# Designing a minibinder against a molybdenum ABC transporter ATP-binding protein

The target is the molybdenum ABC transporter ATP-binding protein from Alcaligenaceae.

Target sequence: MESTTPALAIAALVHESAEYADEFLYAFIQDLQAQDKNILGVIQAHPEVSFAYGSQMGIVDLSTGAYLSIAQDLGKHNTSCCLDAEAVSNASTILQAARMQSPDLLIVNRFGKLEAEGDGFADEMLEIMSEGTPMLTVVAERFLPQWREFTGGLATEIAPDSAALHQWYDQAVTKQPNA

Starting binder: MSLDDILDSIDLDDPDLSPGESSFLRRLRRLVRKHSGEGDRRRRREFYRLFRIFYENNPEFREFIRRRQ

Modelled complex:
Amino acid sequence: MESTTPALAIAALVHESAEYADEFLYAFIQDLQAQDKNILGVIQAHPEVSFAYGSQMGIVDLSTGAYLSIAQDLGKHNTSCCLDAEAVSNASTILQAARMQSPDLLIVNRFGKLEAEGDGFADEMLEIMSEGTPMLTVVAERFLPQWREFTGGLATEIAPDSAALHQWYDQAVTKQPNA
Amino acid sequence: MSLDDILDSIDLDDPDLSPGESSFLRRLRRLVRKHSGEGDRRRRREFYRLFRIFYENNPEFREFIRRRQ
């Protein structure tokens, strides 16, 4: 019996540990780039797992490789853990530009508290969901209820596992566009 | 009444909608209204298509709509 349930080409890599999940994300992106896939969007760089993308906490624009530090004054303002409004605005601009290029996969940095409240990248994600471009984001387990509500139950949830990521992507790429 | 008309007219404050359903639909309705120009027709159709996919994949929501008819 074949499934008749339509699926959006939208997935969340679900984690209990952001660094562990991002290790799989970075490897997956590199695997797809080695296959000449055009991967655009925004990732978050972590010092311990982001060798290809820098050694500091920050945001990387996948289209240019530009690194945007979100903690320029981290030592002095370390008690302020909120994203810089300018960094959020820059990431939103990066995502808008990436959408116009119809990439083979669009990476959205993270779905977290801001997005669950309708801020951050929430509008961009819904626009991407409506356009059919394959999209992958990262979601902490504690935000899964909000992610499910945000996507209307239409997205795929993937554990940190390279085979699962590739399997999802192969299905997303070969799926006929929803008419 | 078409499915698209349902998105535009449903009472998103109805207590029988879950908070998540209300939030998703309110955001989708807002995006439809934000793209109200003639040059936005394709974008609006994409948002309405997303609503139809939601409707087709959410039996509890379909039952909610059925009861209001």
């Amino acid at each position: 019996m074949e499934s008749t349930t339509p699926a959006l080409a939208i997935a969340a890599l679900v984690h209990e540990s952001a660094e562990y999940a991002d290790e799989f994300l970075y490897a997956f992106i590199q695997d797809l780039q080695a296959q000449d896939k055009n991967i655009l969007g925004v990732i978050q760089a972590h010092p311990e797992v982001s060798f290809a993308y820098g050694s500091q906490m920050g945001i990387v624009d996948l289209s240019t490789g530009a690194y945007l530090s979100i903690a320029q004054d981290l030592g002095k303002h370390n008690t302020s853990c909120c994203l810089d409004a300018e960094a959020v605005s820059n990431a939103s601009t990066i995502l808008q530009a990436a959408r116009m290029q119809s990439p083979d996969l669009l990476i959205v940095n993270r779905f977290g508290k801001l997005e669950a409240e309708g801020d951050g990248f929430a509008d961009e994600m819904l626009e991407i969901m409506s356009e059919g471009t394959p999209m992958l984001t990262v979601v902490a387990e504690r935000f899964l209820p909000q992610w499910r509500e945000f996507t209307g139950g239409l997205a795929t949830e993937i554990a940190p596992d390279s085979a699962a990521l590739h399997q999802w992507y192969d299905q997303a790429v070969t799926k006929q566009p929803n008419a | 009444m078409s499915l698209d008309d349902i998105l535009d007219s449903i009472d998103l404050d109805d207590p029988d909608l879950s908070p998540g359903e209300s939030s998703f639909l309110r955001r989708l309705r807002r995006l439809v209204r934000k793209h109200s120009g003639e040059g936005d027709r394709r974008r609006r159709r994409e948002f309405y298509r997303l609503f139809r996919i939601f409707y087709e994949n959410n039996p509890e929501f379909r039952e909610f709509i059925r009861r209001r008819q």

All structures and binding effects here are model predictions, and experiments might show otherwise.

## Trial 1: E46S+I53A+N57Y

On the binder's third helix, Glu46 touches target Ser130 and lies near the like charge of Glu131, while Ile53 and Asn57 contact target Leu154. Taken as a set, E46S+I53A+N57Y appears to favor predicted binding, and this variant becomes the parent, the design on which later trials build.

The positions keep their partners, Tyr57 adds target Pro6, and binder His35 gains a hydrogen bond to target Glu127. Relief of charge repulsion may contribute, but no substitution is isolated.

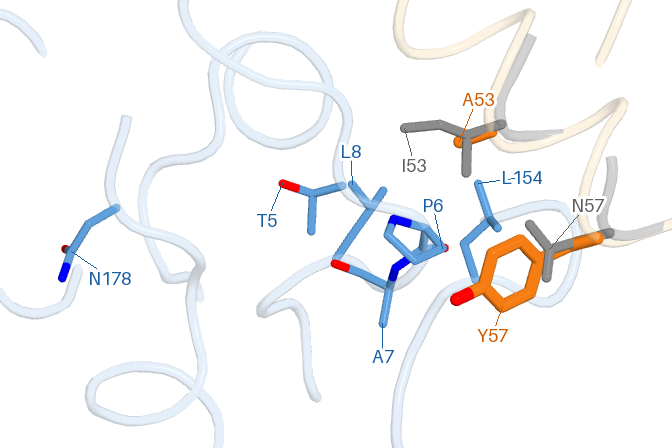
N57Y and I53A near target Pro6, Leu8 and Leu154, with old side chains gray, new ones orange and target residues blue. The close-ups each come from a single predicted structure, whose polar contacts are dashed; a bond that most other predictions lack is treated as absent in the text.

## Trial 2: L31F+S46D+F54I

Binder Leu31, on the second helix, contacts target Asp123 and Leu126; Ser46 meets target Ser130, and Phe54 lies against target Gly152. With L31F+S46D+F54I, predicted binding weakens sharply.

The variant has no reliable placement. Aspartate may restore the repulsion with target Glu131, though either hydrophobic replacement could also fit poorly.

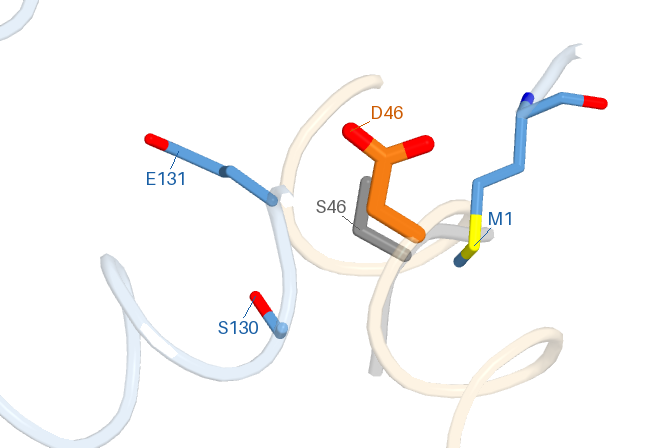
S46D, overlaid on the parent's pose, near target Ser130 and Glu131.

## Trial 3: F47L+N58W

Binder Phe47 rests against target Glu127 and Ser130, and the loop residue Asn58 hydrogen-bonds to the backbone of target Gly152. Following F47L+N58W, the target is expected to be bound far worse than by the parent.

The binding geometry becomes uncertain. Leucine offers less surface than phenylalanine, and bulky tryptophan probably cannot reproduce asparagine's bond.

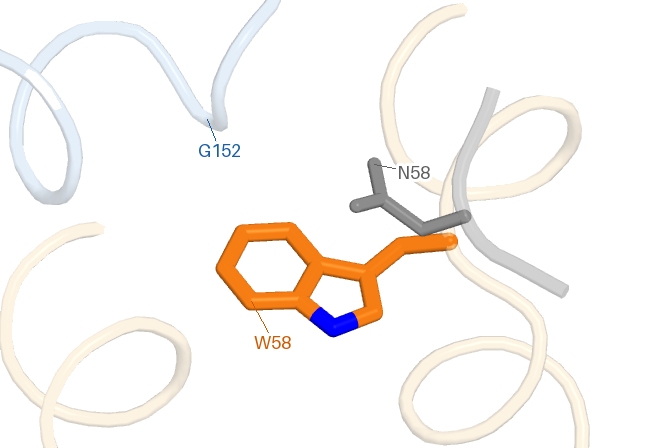
N58W beside target Gly152.

## Trial 4: K34G+A53I+Y57L

Binder Lys34 forms a salt bridge with target Asp123. Ala53 and Tyr57 touch target Leu154, and Tyr57 also reaches Pro6. Once K34G+A53I+Y57L is introduced, the modelled interaction weakens greatly.

Leu57 keeps both partners and Ile53 shifts to target Leu8, but the salt bridge disappears, as do the hydrogen bonds from binder His35 and Asn58. These polar losses are a plausible cause, and glycine may also loosen the helix.

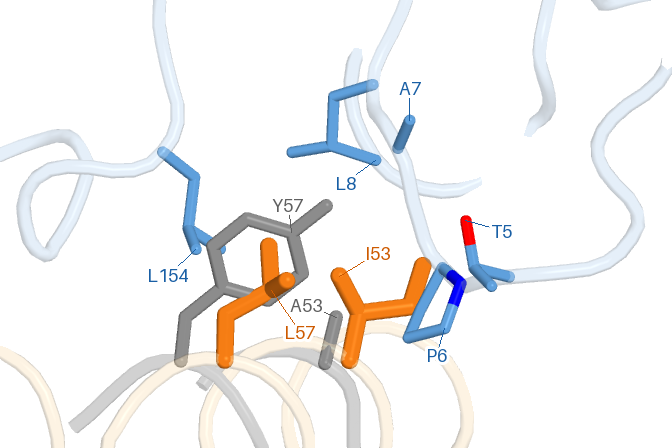
Y57L and A53I near target Pro6, Leu8 and Leu154.

## Trial 5: N58S

Binder Asn58 supplies the hydrogen bond to the backbone of target Gly152. Were the binder to take on N58S, the predicted result would be a large loss of binding.

No dependable pose emerges, and here one substitution is responsible. Serine is polar but shorter, which suggests that asparagine's reach and geometry matter. Losing it could also explain trial 3.

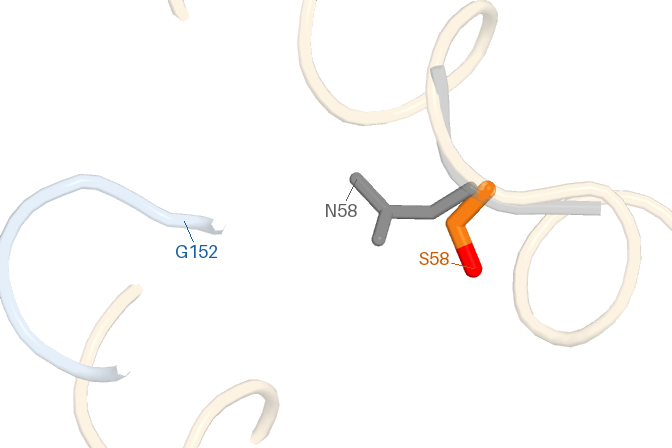
N58S, overlaid on the parent's pose, beside target Gly152.

## Trial 6: L31V+R43M

Binder Leu31 touches target Asp123 and Leu126. Arg43, on the third helix, pairs with target Glu127 but sits near the positive Arg99. The L31V+R43M change seems to help predicted binding, and both substitutions enter the parent.

Val31 keeps leucine's partners, while Met43 lies against target Glu127 and Glu131. Removing the repulsion may outweigh losing the salt bridge, although valine could share the credit.

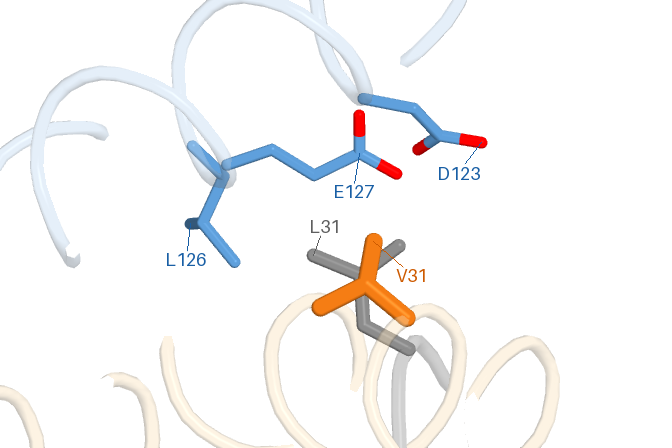
L31V near target Asp123, Leu126 and Glu127.

## Trial 7: R30A+F54Y

Binder Arg30 makes a salt bridge to target Asp123, and Phe54 covers target Gly152. Taken together, R30A+F54Y appears to disfavor binding in the prediction.

Tyr54 still meets Gly152, but Ala30 has no stable partner, and binder Phe24 loses target Thr151 and Gly152. The missing salt bridge or the added hydroxyl could be responsible.

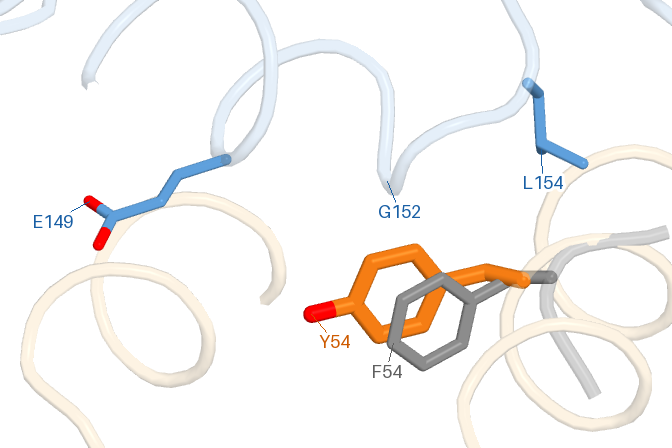
F54Y near target Glu149, Gly152 and Leu154.

## Trial 8: L50M+Y57M

Binder Leu50 sits among target Leu8, Leu126 and Ser130, while Tyr57 touches target Leu154. With L50M+Y57M, computed binding falls steeply.

Met50 trades Leu126 for target Met129, Met57 keeps Leu154, and other contacts shift in both directions. These changes do not readily explain so large a drop.

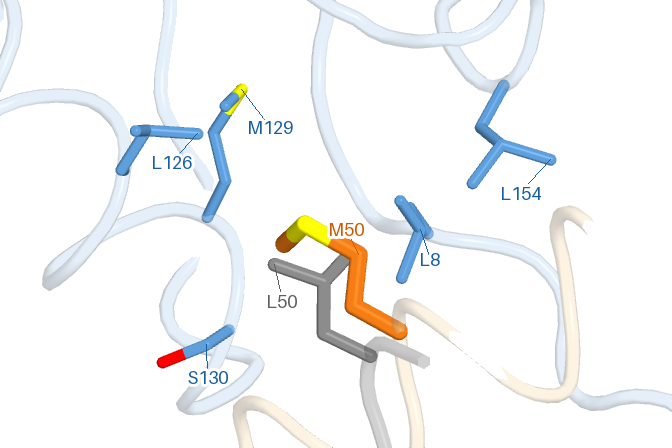
L50M among target Leu8, Leu126, Met129 and Ser130.

## Trial 9: F24V+R30K+A53L

Binder Phe24, on the second helix, contacts target Thr151 and Gly152. Arg30 pairs with target Asp123, and Ala53 meets target Leu154. Following F24V+R30K+A53L, the target is predicted to be held much less well than by the parent.

The binder cannot be placed with confidence. Lysine preserves the charge, so losing the broad aromatic ring is a reasonable suspect, though not a proven one.

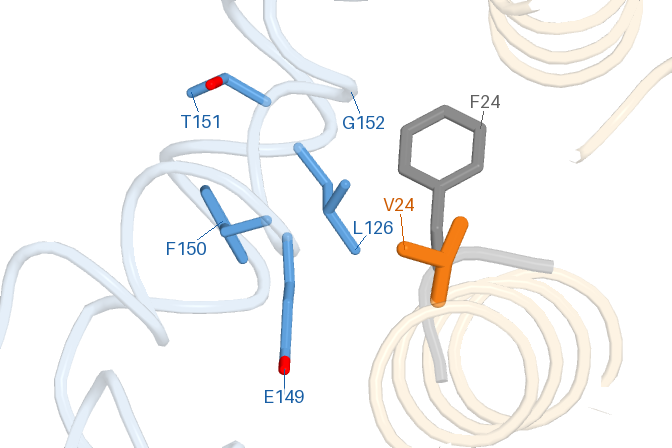
F24V near target Phe150, Thr151 and Gly152.

## Trial 10: L28W+M43H+F54Y

Binder Leu28 touches target Leu126, Met43 spans target Glu127 and Glu131, and Phe54 meets target Gly152. Once L28W+M43H+F54Y is introduced, the predicted interaction becomes far weaker.

The complex has no well-defined arrangement. Tryptophan may crowd Leu126, but Tyr54 also featured in the decline in trial 7, and histidine may contribute.

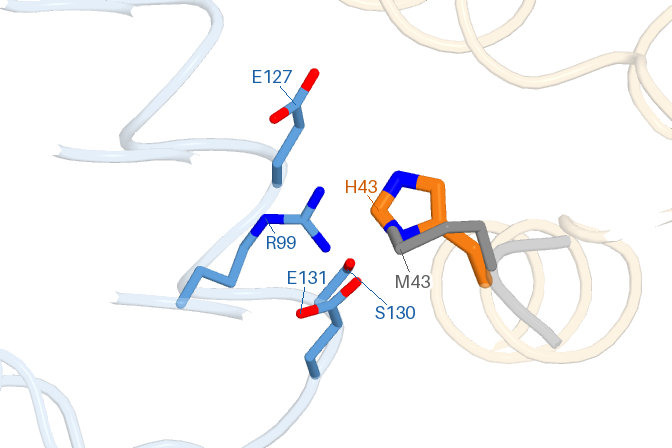
M43H near target Arg99, Glu127 and Glu131.

## Trial 11: R27E+L28H

Binder Arg27 lies against target Leu126 and Phe150, and Leu28 shares Leu126. Were the binder to adopt R27E+L28H, a major loss of binding would be expected.

No convincing pose is found. Glutamate brings negative charge toward a region containing target Asp123, and histidine makes a hydrophobic contact more polar; either could be costly.

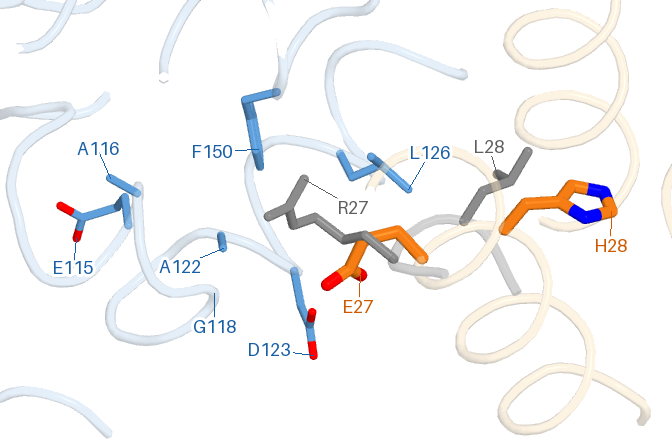
R27E and L28H, overlaid on the parent's pose, near target Asp123, Leu126 and Phe150.

## Trial 12: S23V

Binder Ser23, on the second helix, has no lasting contact with the target. The S23V change seems to help modelled binding and is carried forward.

Val23 now touches target Glu149, probably adding nonpolar contact along the glutamate's carbon chain. The gain comes even though binder Arg27 loses target Phe150 and binder Leu50 loses target Leu126.

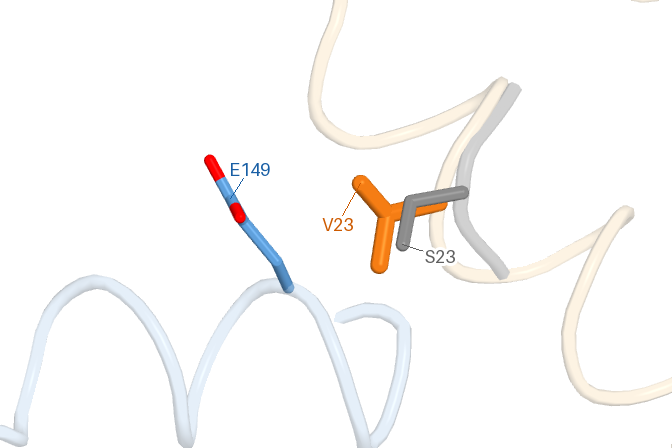
S23V beside target Glu149.

## Trial 13: S22A+R27N

Binder Ser22 makes no consistent target contact, and Arg27 now touches target Gly118. Taken as a pair, S22A+R27N appears to favor computed binding, giving a new parent.

Asn27 contacts target Leu126 and Phe150, while binder Arg30 takes up Gly118. The compact, neutral amide may fit this space better. Ala22 stays clear of the target but could stabilize its helix.

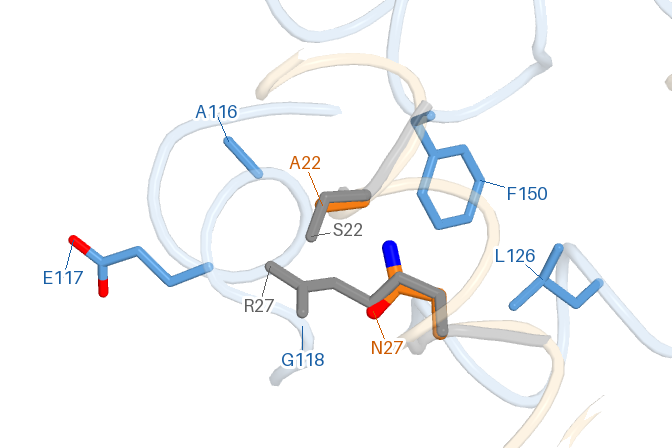
R27N and S22A, with target Gly118, Leu126 and Phe150.

## Trial 14: V31A+F54A

Binder Val31 touches target Asp123 and Leu126, and Phe54 rests on target Gly152. With V31A+F54A, predicted binding deteriorates severely.

The binder's position is no longer clear. Both substitutions remove hydrophobic surface, probably leaving gaps at the interface.

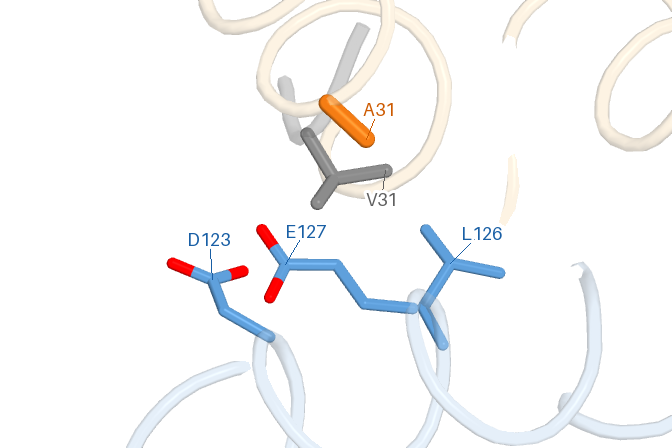
V31A near target Asp123, Leu126 and Glu127.

## Trial 15: G20N+N27Y+M43H

Binder Gly20 only grazes target Glu149. Asn27 contacts target Leu126 and Phe150, and Met43 contacts target Glu127 and Glu131. Following G20N+N27Y+M43H, the target is expected to be bound far more weakly than by the parent.

The placement is again unreliable. Larger residues at 20 and 27 may crowd the surface, and His43 recurs from trial 10, though it is never tested alone.

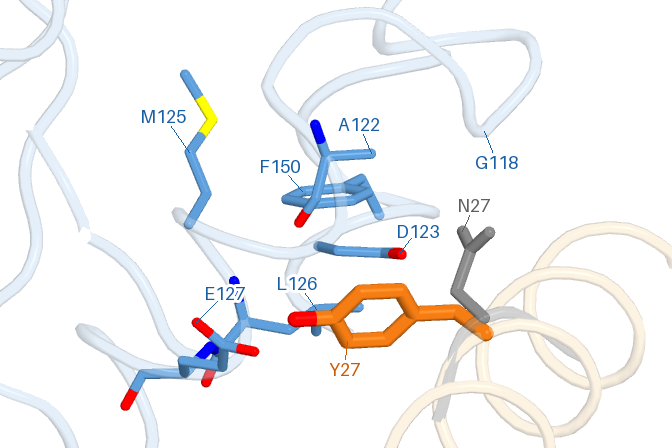
N27Y, overlaid on the parent's pose, near target Asp123, Leu126 and Phe150.

## Trial 16: A53I+Y57N

Binder Ala53 and Tyr57 touch target Leu154, and Tyr57 also contacts Gly153 and hydrogen-bonds to its backbone. Once A53I+Y57N is introduced, the predicted interaction persists essentially unaltered, and the parent stays.

Ile53 adds target Leu8, while Asn57 keeps only Leu154, so gain and loss may cancel. Since this restores two starting residues, it hints that E46S matters in trial 1, although the background now differs.

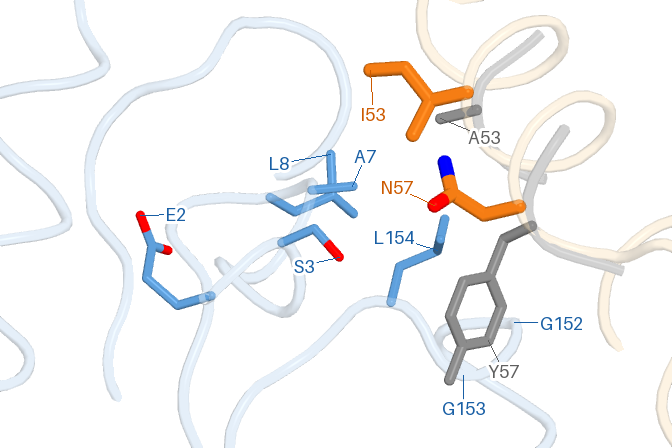
Y57N and A53I near target Leu8, Gly153 and Leu154.

## Trial 17: Y48H

Binder Tyr48, on the third helix, has no persistent partner on the target. Were the binder to take on Y48H, no appreciable change in binding would be predicted, so the parent is retained.

His48 likewise makes no stable contact, which probably explains the tolerance.

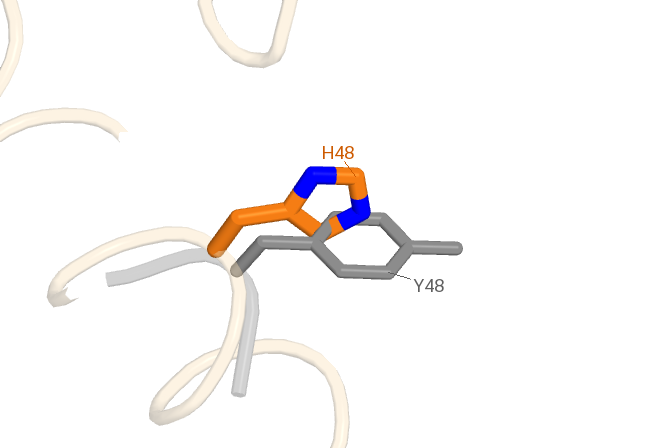
Y48H, with no target residue close enough to draw.

## The final design

The best design is the one from trial 13, carrying S22A+S23V+R27N+L31V+R43M+E46S+I53A+N57Y. It is predicted to bind far better than the starting binder, with a confidently modelled interface.

Final binder: MSLDDILDSIDLDDPDLSPGEAVFLRNLRRVVRKHSGEGDRRMRRSFYRLFRAFYEYNPEFREFIRRRQ

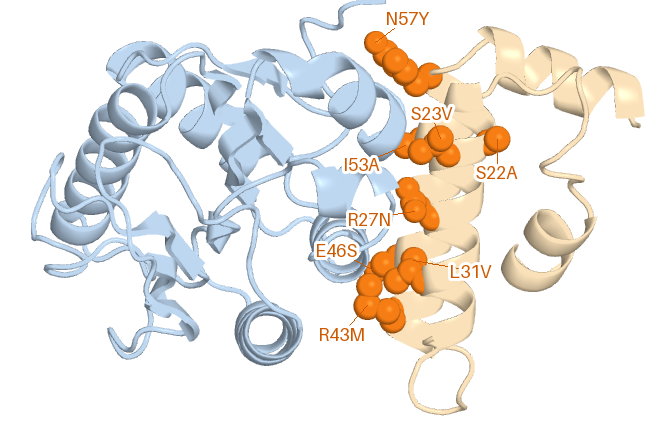
The final complex, with the target pale blue, the binder pale orange and side chains that differ from the start as orange spheres.

## What this target wants from a binder

The predictions favor two helices combining hydrophobic contact with well-placed polar groups. The clearest evidence comes from single substitutions: asparagine at binder position 58 to reach the backbone of target Gly152, and valine at 23 against target Glu149.

The remaining preferences rest on combined substitutions and modelled contacts. They favor binder Phe24 and Phe54 over target Gly152, Phe47 against target Glu127 and Ser130, and Leu50 beside target Leu8. Near target Leu126, they favor compact Asn27 and aliphatic Leu28 and Val31. Positive Arg30 and Lys34 complement target Asp123, His35 hydrogen-bonds to target Glu127, and neutral Met43 and Ser46 avoid like charges at target Arg99 and Glu131. Binder positions 53 and 57 accept either Ala with Tyr or Ile with Asn against target Leu154.

The predictions argue against shortening Asn58 and, more tentatively, against shrinking the interface phenylalanines, removing the salt bridges to target Asp123, placing bulky rings at binder positions 27, 28 or 31, or putting an acid at 27 or 46.